# Mutating an antibody Fv against a bacterial cold-shock domain

The binder covered a face of a bacterial cold-shock domain (CSD) protein where strands carrying exposed aromatic side chains meet loops bearing charged ones.

Target sequence: MLLAAVSHSGSVQSGVRRRPTHTPNTGENAVSERKTGTVKWFNDAKGFGFIESDSGDVFVHHSAIRGEGFKSLAEGQKVEFDLVQGQKGPAAEGVQPL

Starting antibody Fv: VH: EVQLVESGGGLVQPGGSLRLSCSASGFSLYTSMIHWVRQVPGKGLVWISFTMMYIGETAYADSVRGRFIISRDNAKNTLYLEMNNLRGEDTAVYYCARESSSHIDWGQGTLVTVSS VL: DIQLTQSPDSLAVSLGERATINCKSSQSLLSYNGRNYFLNWYQQRPGQPPRLLIHWGSNRASGVPDRFSGSGFGTDFTLTITSLQAEDVAIYYCQQDLQEPLTFGQGTKLEIK

Structure prediction before any mutation:
């Protein structure tokens, strides 16, 4: 858990320690943090695959990859994404290579 | 460490039914692309079906559409191929195969013989 | 449906020599992202399931000796085996992975002369 006096939430951060402050811009961007993961596999012919994350496998369709045209991912590629609940389980949106 | 094992083959009369199993270890069938491929002894390989259960996508070759049905038991990590109204031309070794972006892993196959 | 035609149907090659097997597709196998040709090569030894040799045109699968190589583009593909060894006696299949139904070539039987 987290605090000395001046804490400002670091992050720990976690809570945690060295902290920031009161800026209006921070509140406006307080959307959920994006998840990160590693592409487990992606099939270019079918246009979908899976990302391995700390919460398990997450489905990714090529239309969820940021950019123009048909997009693809490579096995082992690090990505960030929004985790959403799909029809059949967790799915990725806004997928962007790191 | 990926392993697939087919079972359930045997002798069956024309018009009969049989259910094949594909048991998997080392990966989840639910989040994998799985194919059934068959091979008449002494002949070439013929694709018969594909499934990706996570997205509900299943496809069958025309020769088996309407007669073969894929189902699964996720708790046992096992895929089933229910074969109905079997014909002589369905006699073959049946393989299940897992496709990834870089490899295809095959089971050892199970023989189905359709004969009077 | 994409048809694949292999040639020859069979060949006999002396140990240590080179074997060449061709596969022709009825249409281009180039992925629509322009990066890959979706053509695989398999080896099937008697009594065994198929074994992937070459993935997507030219990428050797894990554990496959470097005497096996794949090449080609568009509709024309070649599997080459150099320094042929006795364990290479098998039937070889090409297979397209671009679209359903997945299809295989008719097979090429390789024998030792």
């Amino acid at each position: 858990m987290l605090l000395a006096a001046v804490s400002h939430s670091g992050s720990v951060q976690s809570g945690v320690r060295r902290r920031p402050t009161h800026t209006p811009n921070t509140g406006e961007n307080a959307v959920s943090e994006r998840k990160t993961g590693t592409v487990k596999w992606f099939n270019d012919a079918k246009g979908f695959g899976f990302i391995e994350s700390d919460s398990g496998d997450v489905f990714v369709h090529h239309s969820a990859i940021r950019g123009e045209g048909f997009k693809s991912l490579a096995e082992g590629q690090k990505v960030e994404f929004d985790l959403v609940q799909g029809q059949k389980g967790p799915a990725a949106e806004g997928v962007q290579p790191l | 460490e990926v392993q697939l094992v087919e079972s359930g083959g045997g002798l069956v009369q024309p018009g009969g039914s049989l259910r094949l199993s594909c048991s998997a270890s080392g990966f989840s069938l639910y989040t994998s692309m799985i194919h059934w491929v068959r091979q008449v002894p002494g002949k070439g390989l013929v694709w018969i079906s594909f499934t990706m259960m996570y997205i509900g996508e299943t496809a069958y070759a025309d020769s088996v559409r309407g007669r073969f049905i894929i189902s699964r038991d996720n708790a046992k990590n096992t895929l089933y191929l229910e074969m109905n109204n079997l014909r002589g031309e369905d006699t073959a070794v049946y393989y299940c195969a897992r496709e990834s972006s870089s490899h295809i892993d095959w089971g050892q196959g199970t023989l189905v013989t359709v004969s009077s | 449906d994409i048809q694949l035609t292999q040639s020859p149907d069979s060949l006999a090659v002396s140990l240590g020599e080179r074997a060449t097997i061709n596969c022709k597709s009825s249409q281009s196998l180039l992925s629509y992202n322009g990066r890959n040709y979706f053509l695989n090569w398999y080896q099937q030894r008697p009594g065994q399931p198929p074994r992937l040799l070459i993935h997507w045109g030219s990428n050797r699968a894990s554990g496959v000796p470097d005497r096996f190589s794949g090449s080609g583009f568009g509709t024309d593909f070649t599997l080459t085996i150099t320094s042929l060894q006795a364990e290479d006696v098998a039937i070889y299949y090409c297979q397209q992975d671009l679209q359903e139904p997945l299809t295989f070539g008719q097979g090429t039987k390789l024998e030792i002369k």

Residues are numbered sequentially along each chain, without an antibody numbering scheme. All structures and binding outcomes were computed, and none was checked by experiment. Each candidate was made from, and compared with, the best design so far, called the template.

## Heavy T31E + light E100R

The heavy T31E + light E100R variant was predicted to lose much of its affinity. In the template, heavy T31 lay against target F50, and light E100 formed a salt bridge with target K46. The candidate had no reliable pose. Arginine would put a positive charge beside that lysine, and glutamate may have been a poor neighbor for an aromatic ring, but the two effects could not be separated.

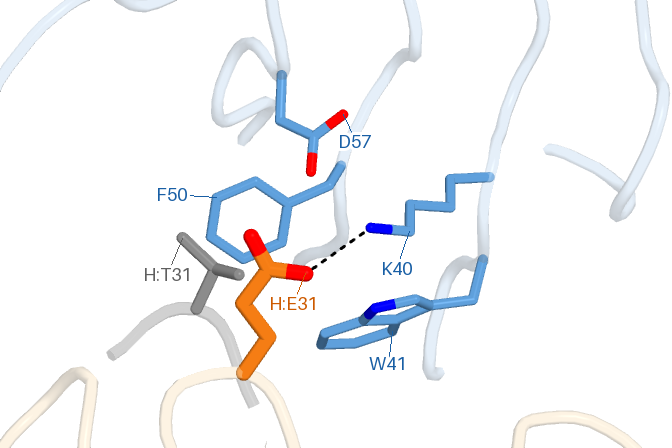
Heavy T31E near target W41, F50 and D57, with the old side chain gray, the new one orange and target residues blue. Here and below, any dashes link polar atoms that lie close in one sampled model; some don't hold up in repeat predictions, and the text doesn't count them.

## Heavy S32P + light E100R

Heavy S32P + light E100R sharply reduced modelled target engagement. Heavy S32 had only grazed target W41, though proline could have distorted CDR-H1. No dependable pose emerged. The repeated charge reversal opposite target K46 was a plausible common cause, although it was never tested alone.

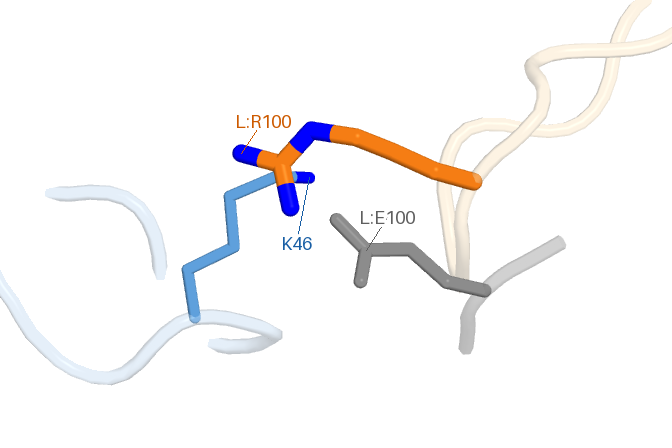
Light E100R beside target K46.

## Heavy S101R + light L98Y

With heavy S101R + light L98Y, predicted binding deteriorated greatly. Heavy S101 had rested on target F42 and hydrogen-bonded to target E75, while light L98 had no stable contact. The candidate could not be placed with confidence, and either larger side chain may have crowded its surroundings.

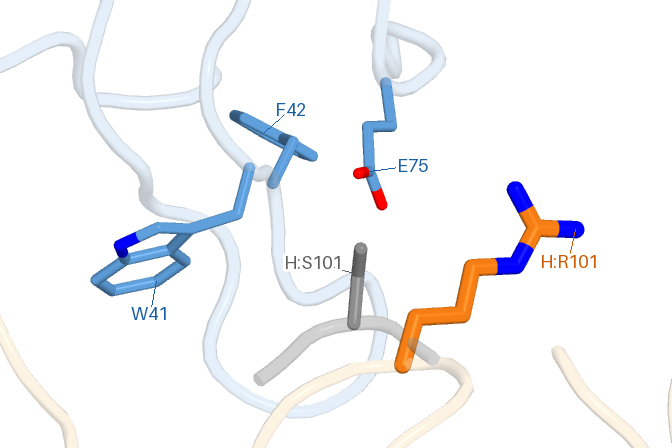
Heavy S101R near target W41, F42 and E75, with the variant overlaid on the earlier pose.

## Light N36K

The light N36K variant outperformed the template in predicted binding. The asparagine's hydrogen bond to target D44 became a salt bridge, suggesting that this acidic loop residue preferred a positive partner. Heavy T31 also gained contact with target D57, and heavy S101 a hydrogen bond to the backbone of target F42. This candidate became the template.

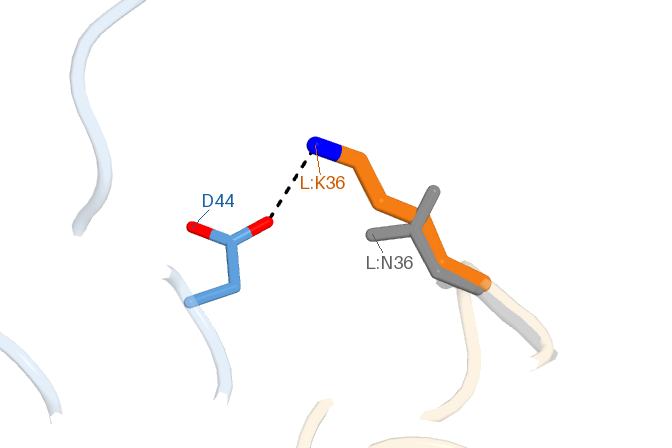
Light N36K beside target D44, with the old binder overlaid on the new pose.

## Heavy Y54Q

The heavy Y54Q variant was predicted to suffer a large loss of affinity. The tyrosine in CDR-H2 had nestled against target F50, F59, K88 and G89 and hydrogen-bonded to the backbone of target G89 and P90. Glutamine gave no credible pose. It can form hydrogen bonds, but presumably could not replace the ring's broad packing surface.

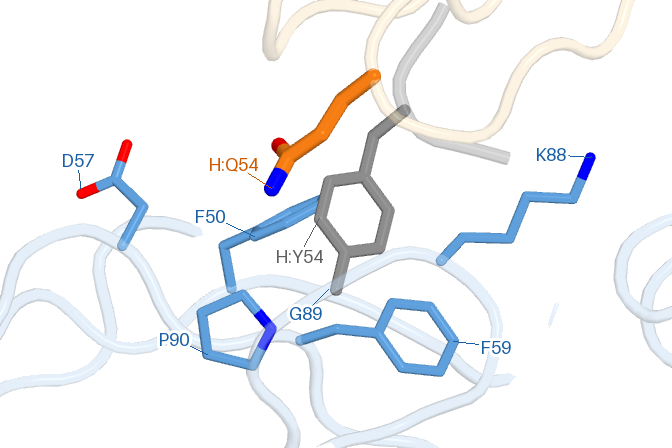
Heavy Y54Q among target F50, F59, K88, G89 and P90.

## Heavy E57L

Heavy E57L reduced modelled engagement. The glutamate had no steady partner, whereas leucine touched target L3 near the N terminus. Meanwhile, heavy T31 lost contact with target D57, and heavy I55 lost a backbone hydrogen bond to target K88. The peripheral hydrophobic contact apparently did not make up for losses at the main site.

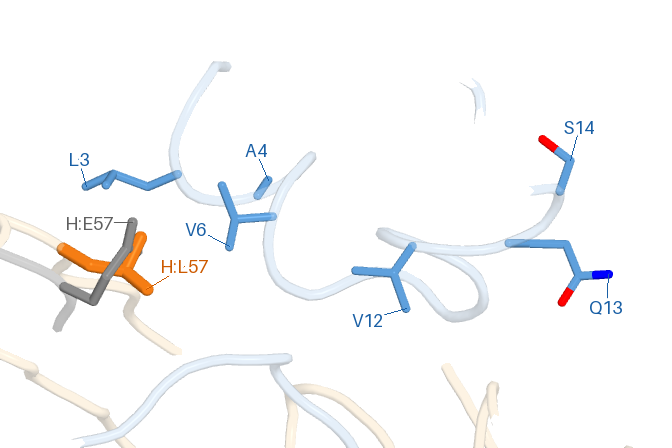
Heavy E57L near target L3, A4 and V6.

## Heavy S101A + light K36T

For heavy S101A + light K36T, predicted binding deteriorated. Alanine lay against target W41 but gave up the serine's hydrogen bond to the target F42 backbone. Threonine lost the salt bridge to target D44 and found no replacement. The pose shifted, separating heavy T31 from target D57 and heavy M33 from target K46. This fitted a useful role for the lysine, though either mutation could have contributed.

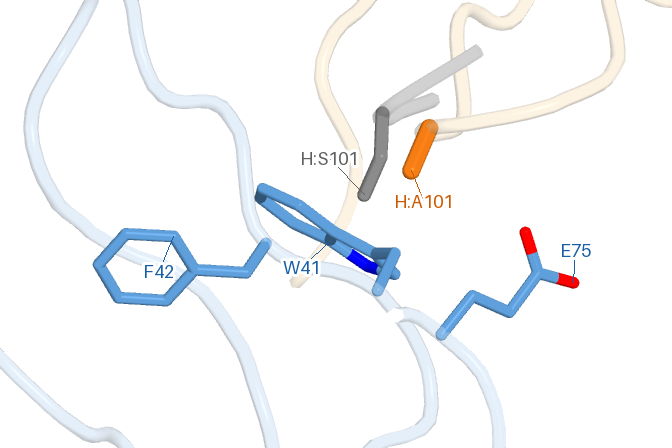
Heavy S101A near target W41, F42 and E75.

## Heavy Y54A

The heavy Y54A variant fell far short of the template in predicted binding and had no trustworthy pose. A methyl group could neither cover target F50 and F59 as tyrosine had nor supply its hydroxyl, so the site was probably left underfilled.

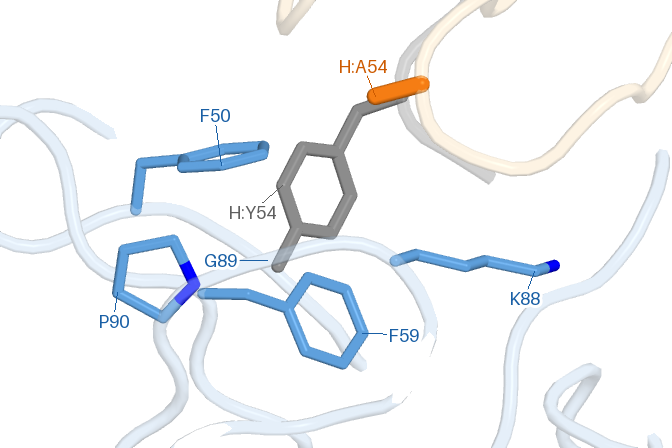
Heavy Y54A near target F50, F59 and G89, with the variant overlaid on the earlier pose.

## Light F38I

The light F38I variant was predicted to keep about the same affinity. Phenylalanine had contacted target D44 and A45, and isoleucine retained only A45, while light Y32 gained a hydrogen bond to the target K71 backbone. A smaller hydrophobic group seemed adequate here, but the template kept light F38.

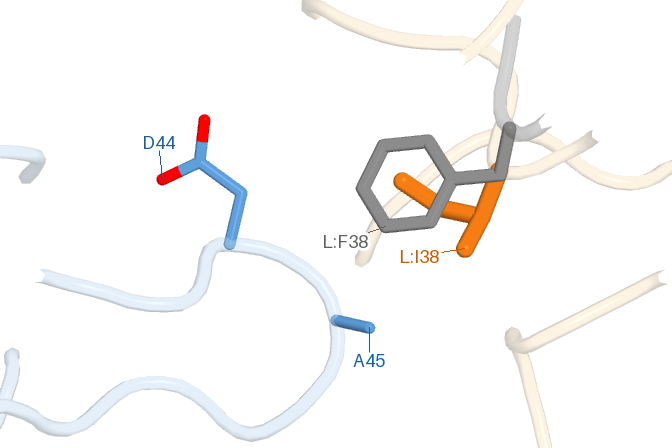
Light F38I beside target D44 and A45.

## Heavy Y54I

Heavy Y54I greatly reduced modelled engagement, leaving no convincing pose. Isoleucine offered hydrophobic bulk without tyrosine's flat ring or hydroxyl. Taken with glutamine and alanine, it suggested that the site needed aromatic packing on target F50 and F59, hydrogen bonding to the nearby backbone, or both.

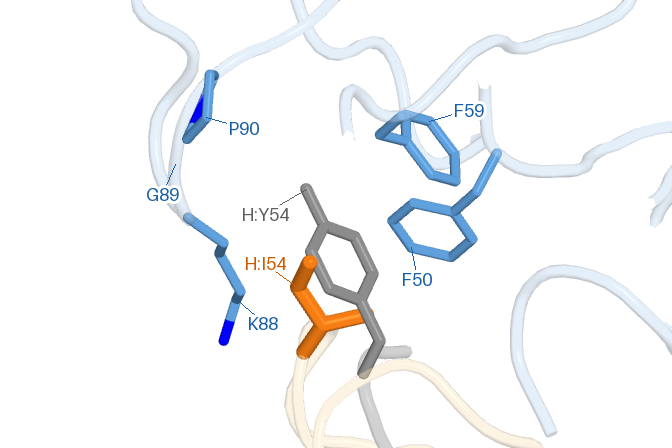
Heavy Y54I among target F50, F59, K88, G89 and P90.

## Heavy S101M + heavy S102R

With heavy S101M + heavy S102R, predicted binding worsened. Methionine traded a hydrogen bond to the target F42 backbone for packing against target W41, F42, A74 and E75. Arginine reached target E75, where serine had no steady contact, but formed no salt bridge. Heavy Y30 gained a hydrogen bond to the target K88 backbone. The contacts did not readily explain the decline, and wider contact was no guarantee of a better fit.

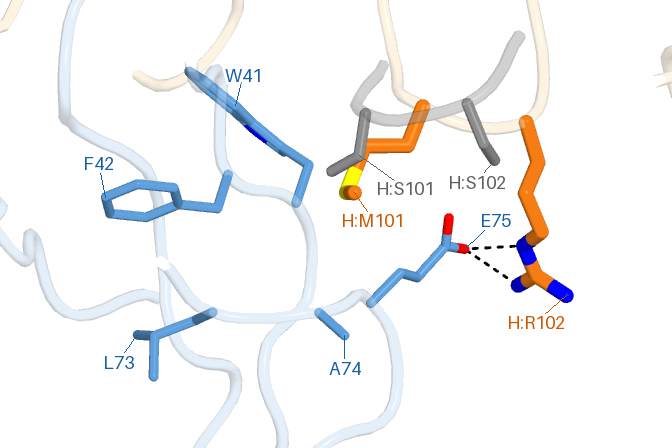
Heavy S101M + heavy S102R near target W41, F42, A74 and E75.

## Heavy H103Y + light Y32P

The heavy H103Y + light Y32P variant surpassed the template in predicted binding. Heavy H103 had only brushed target E75, and the longer tyrosine hydrogen-bonded to it. Light P32 kept the old tyrosine's contact with target F70 and added target D44 and A45, perhaps because its compact ring fitted close to that loop. Neither mutation was isolated, and both entered the template.

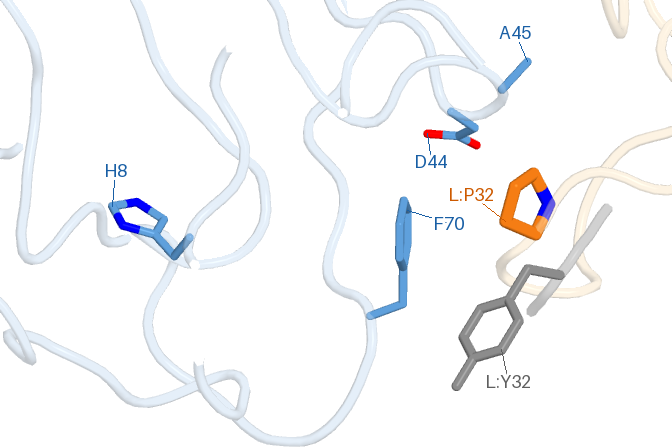
Light Y32P near target D44, A45 and F70.

## Heavy T31W

The heavy T31W variant was predicted to lose affinity heavily. Threonine had packed against target F50 and D57, hydrogen-bonded to D57, and bonded through its backbone to target W41. Tryptophan yielded no reliable pose. A small hydroxyl-bearing residue seemed to suit this spot, consistent with the earlier candidate carrying glutamate there.

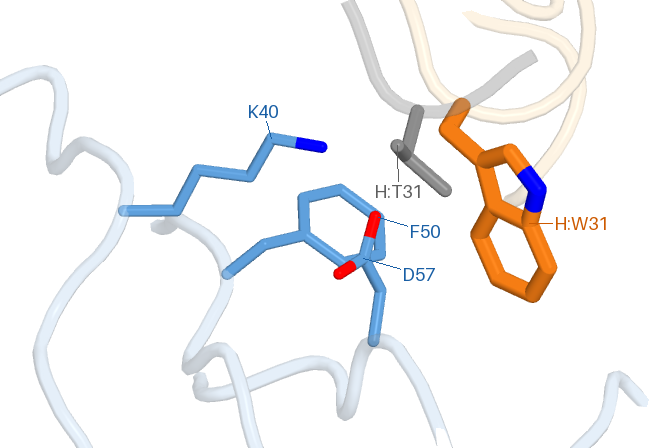
Heavy T31W near target K40, F50 and D57.

## Heavy S102D

Heavy S102D lowered modelled engagement. Serine had made only glancing contact with target N43, while aspartate sat near the like charge of target E75. The pose moved: heavy E57 gained a salt bridge to target K46, but heavy M33 lost that lysine and heavy S101 lost a backbone hydrogen bond to target N43. Repulsion was a plausible cause, although the earlier pair containing arginine here had not helped either.

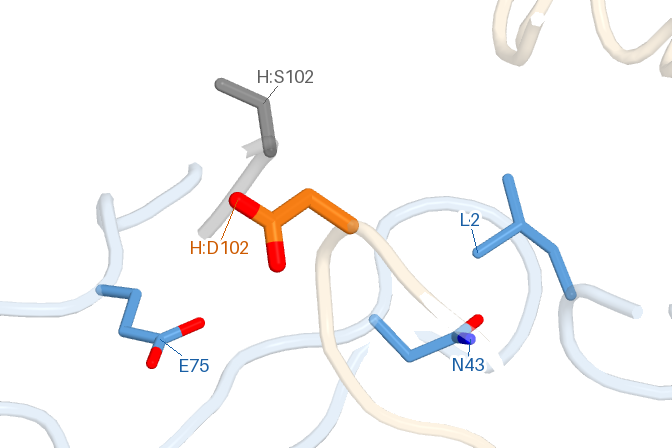
Heavy S102D near target N43 and E75.

## Light L102D

With light L102D, predicted binding improved. Neither leucine nor aspartate held a steady target contact. Heavy S100 gained packing on target W41, while hydrogen bonds disappeared between heavy T31 and target W41, heavy E99 and target N43, and heavy S101 and target F42. These contacts did not explain the gain, which may have been indirect. The mutation joined the template.

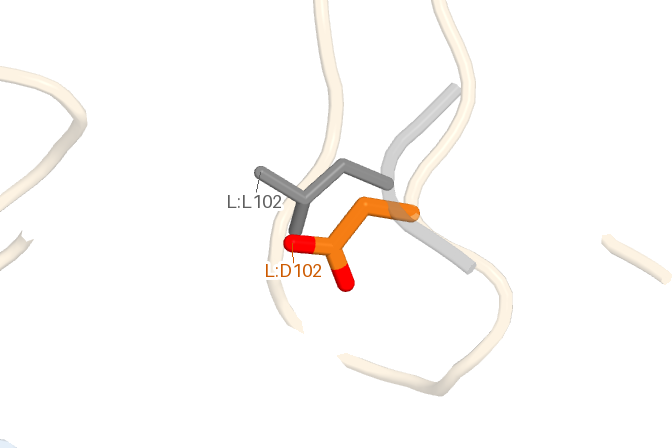
Light L102D, with no target residue near enough to draw.

## Heavy Y54P + heavy I55R

The heavy Y54P + heavy I55R variant trailed the template badly in predicted binding and had no dependable pose. The pair removed the tyrosine and an isoleucine that had packed on target F48 and F59 and bonded through its backbone to target K88. Losing the tyrosine alone had been costly before, so the arginine's share remained unknown.

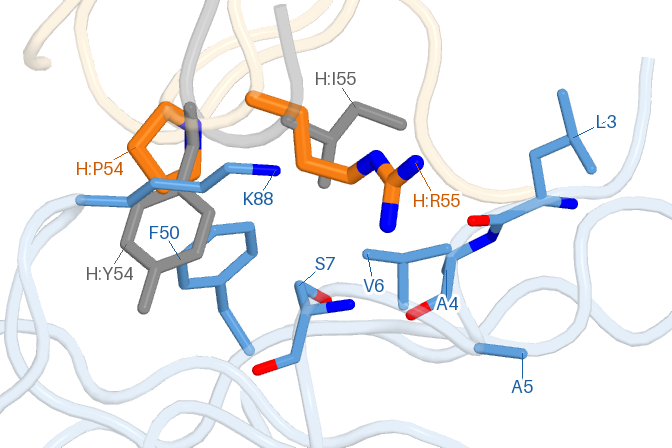
Heavy Y54P + heavy I55R near target F50 and K88, with the variant overlaid on the earlier pose.

## The resulting design

The best design carried heavy H103Y and light Y32P + N36K + L102D. It was predicted to bind far better than the starting Fv, with moderate confidence in its interface. The contacts first seen for heavy Y103 and light P32 were not among its main ones.

Final sequence: VH: EVQLVESGGGLVQPGGSLRLSCSASGFSLYTSMIHWVRQVPGKGLVWISFTMMYIGETAYADSVRGRFIISRDNAKNTLYLEMNNLRGEDTAVYYCARESSSYIDWGQGTLVTVSS VL: DIQLTQSPDSLAVSLGERATINCKSSQSLLSPNGRKYFLNWYQQRPGQPPRLLIHWGSNRASGVPDRFSGSGFGTDFTLTITSLQAEDVAIYYCQQDLQEPDTFGQGTKLEIK

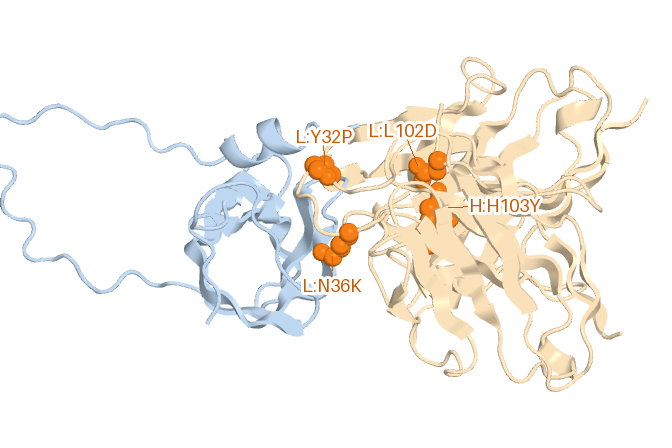
The final complex, with the target pale blue, the binder pale orange and side chains that differ from the start as orange spheres.

## What the target wants from a binder

The predictions favored nonpolar cover for the target's aromatic face. Heavy M33, M52, Y54 and I55 together covered target W41, F48, F50 and F59. Heavy 54 did best as tyrosine, which also bonded to the target G89 and P90 backbone, and heavy 31 as a small threonine bonding to target D57.

At the neighboring loop, the predictions favored complementary charges: light K36 opposite target D44 and, on less direct evidence, light E100 opposite target K46. Light 38 accepted phenylalanine or isoleucine against target A45. Aspartate was preferred to leucine at light 102 for unclear reasons, and heavy Y103 and light P32 were supported only as a pair.

The predictions argued against replacing heavy Y54, adding bulk at heavy 31, placing like charges near target K46 or E75, and trading central contacts for peripheral ones. No candidate that replaced heavy S101 or S102 improved on its template.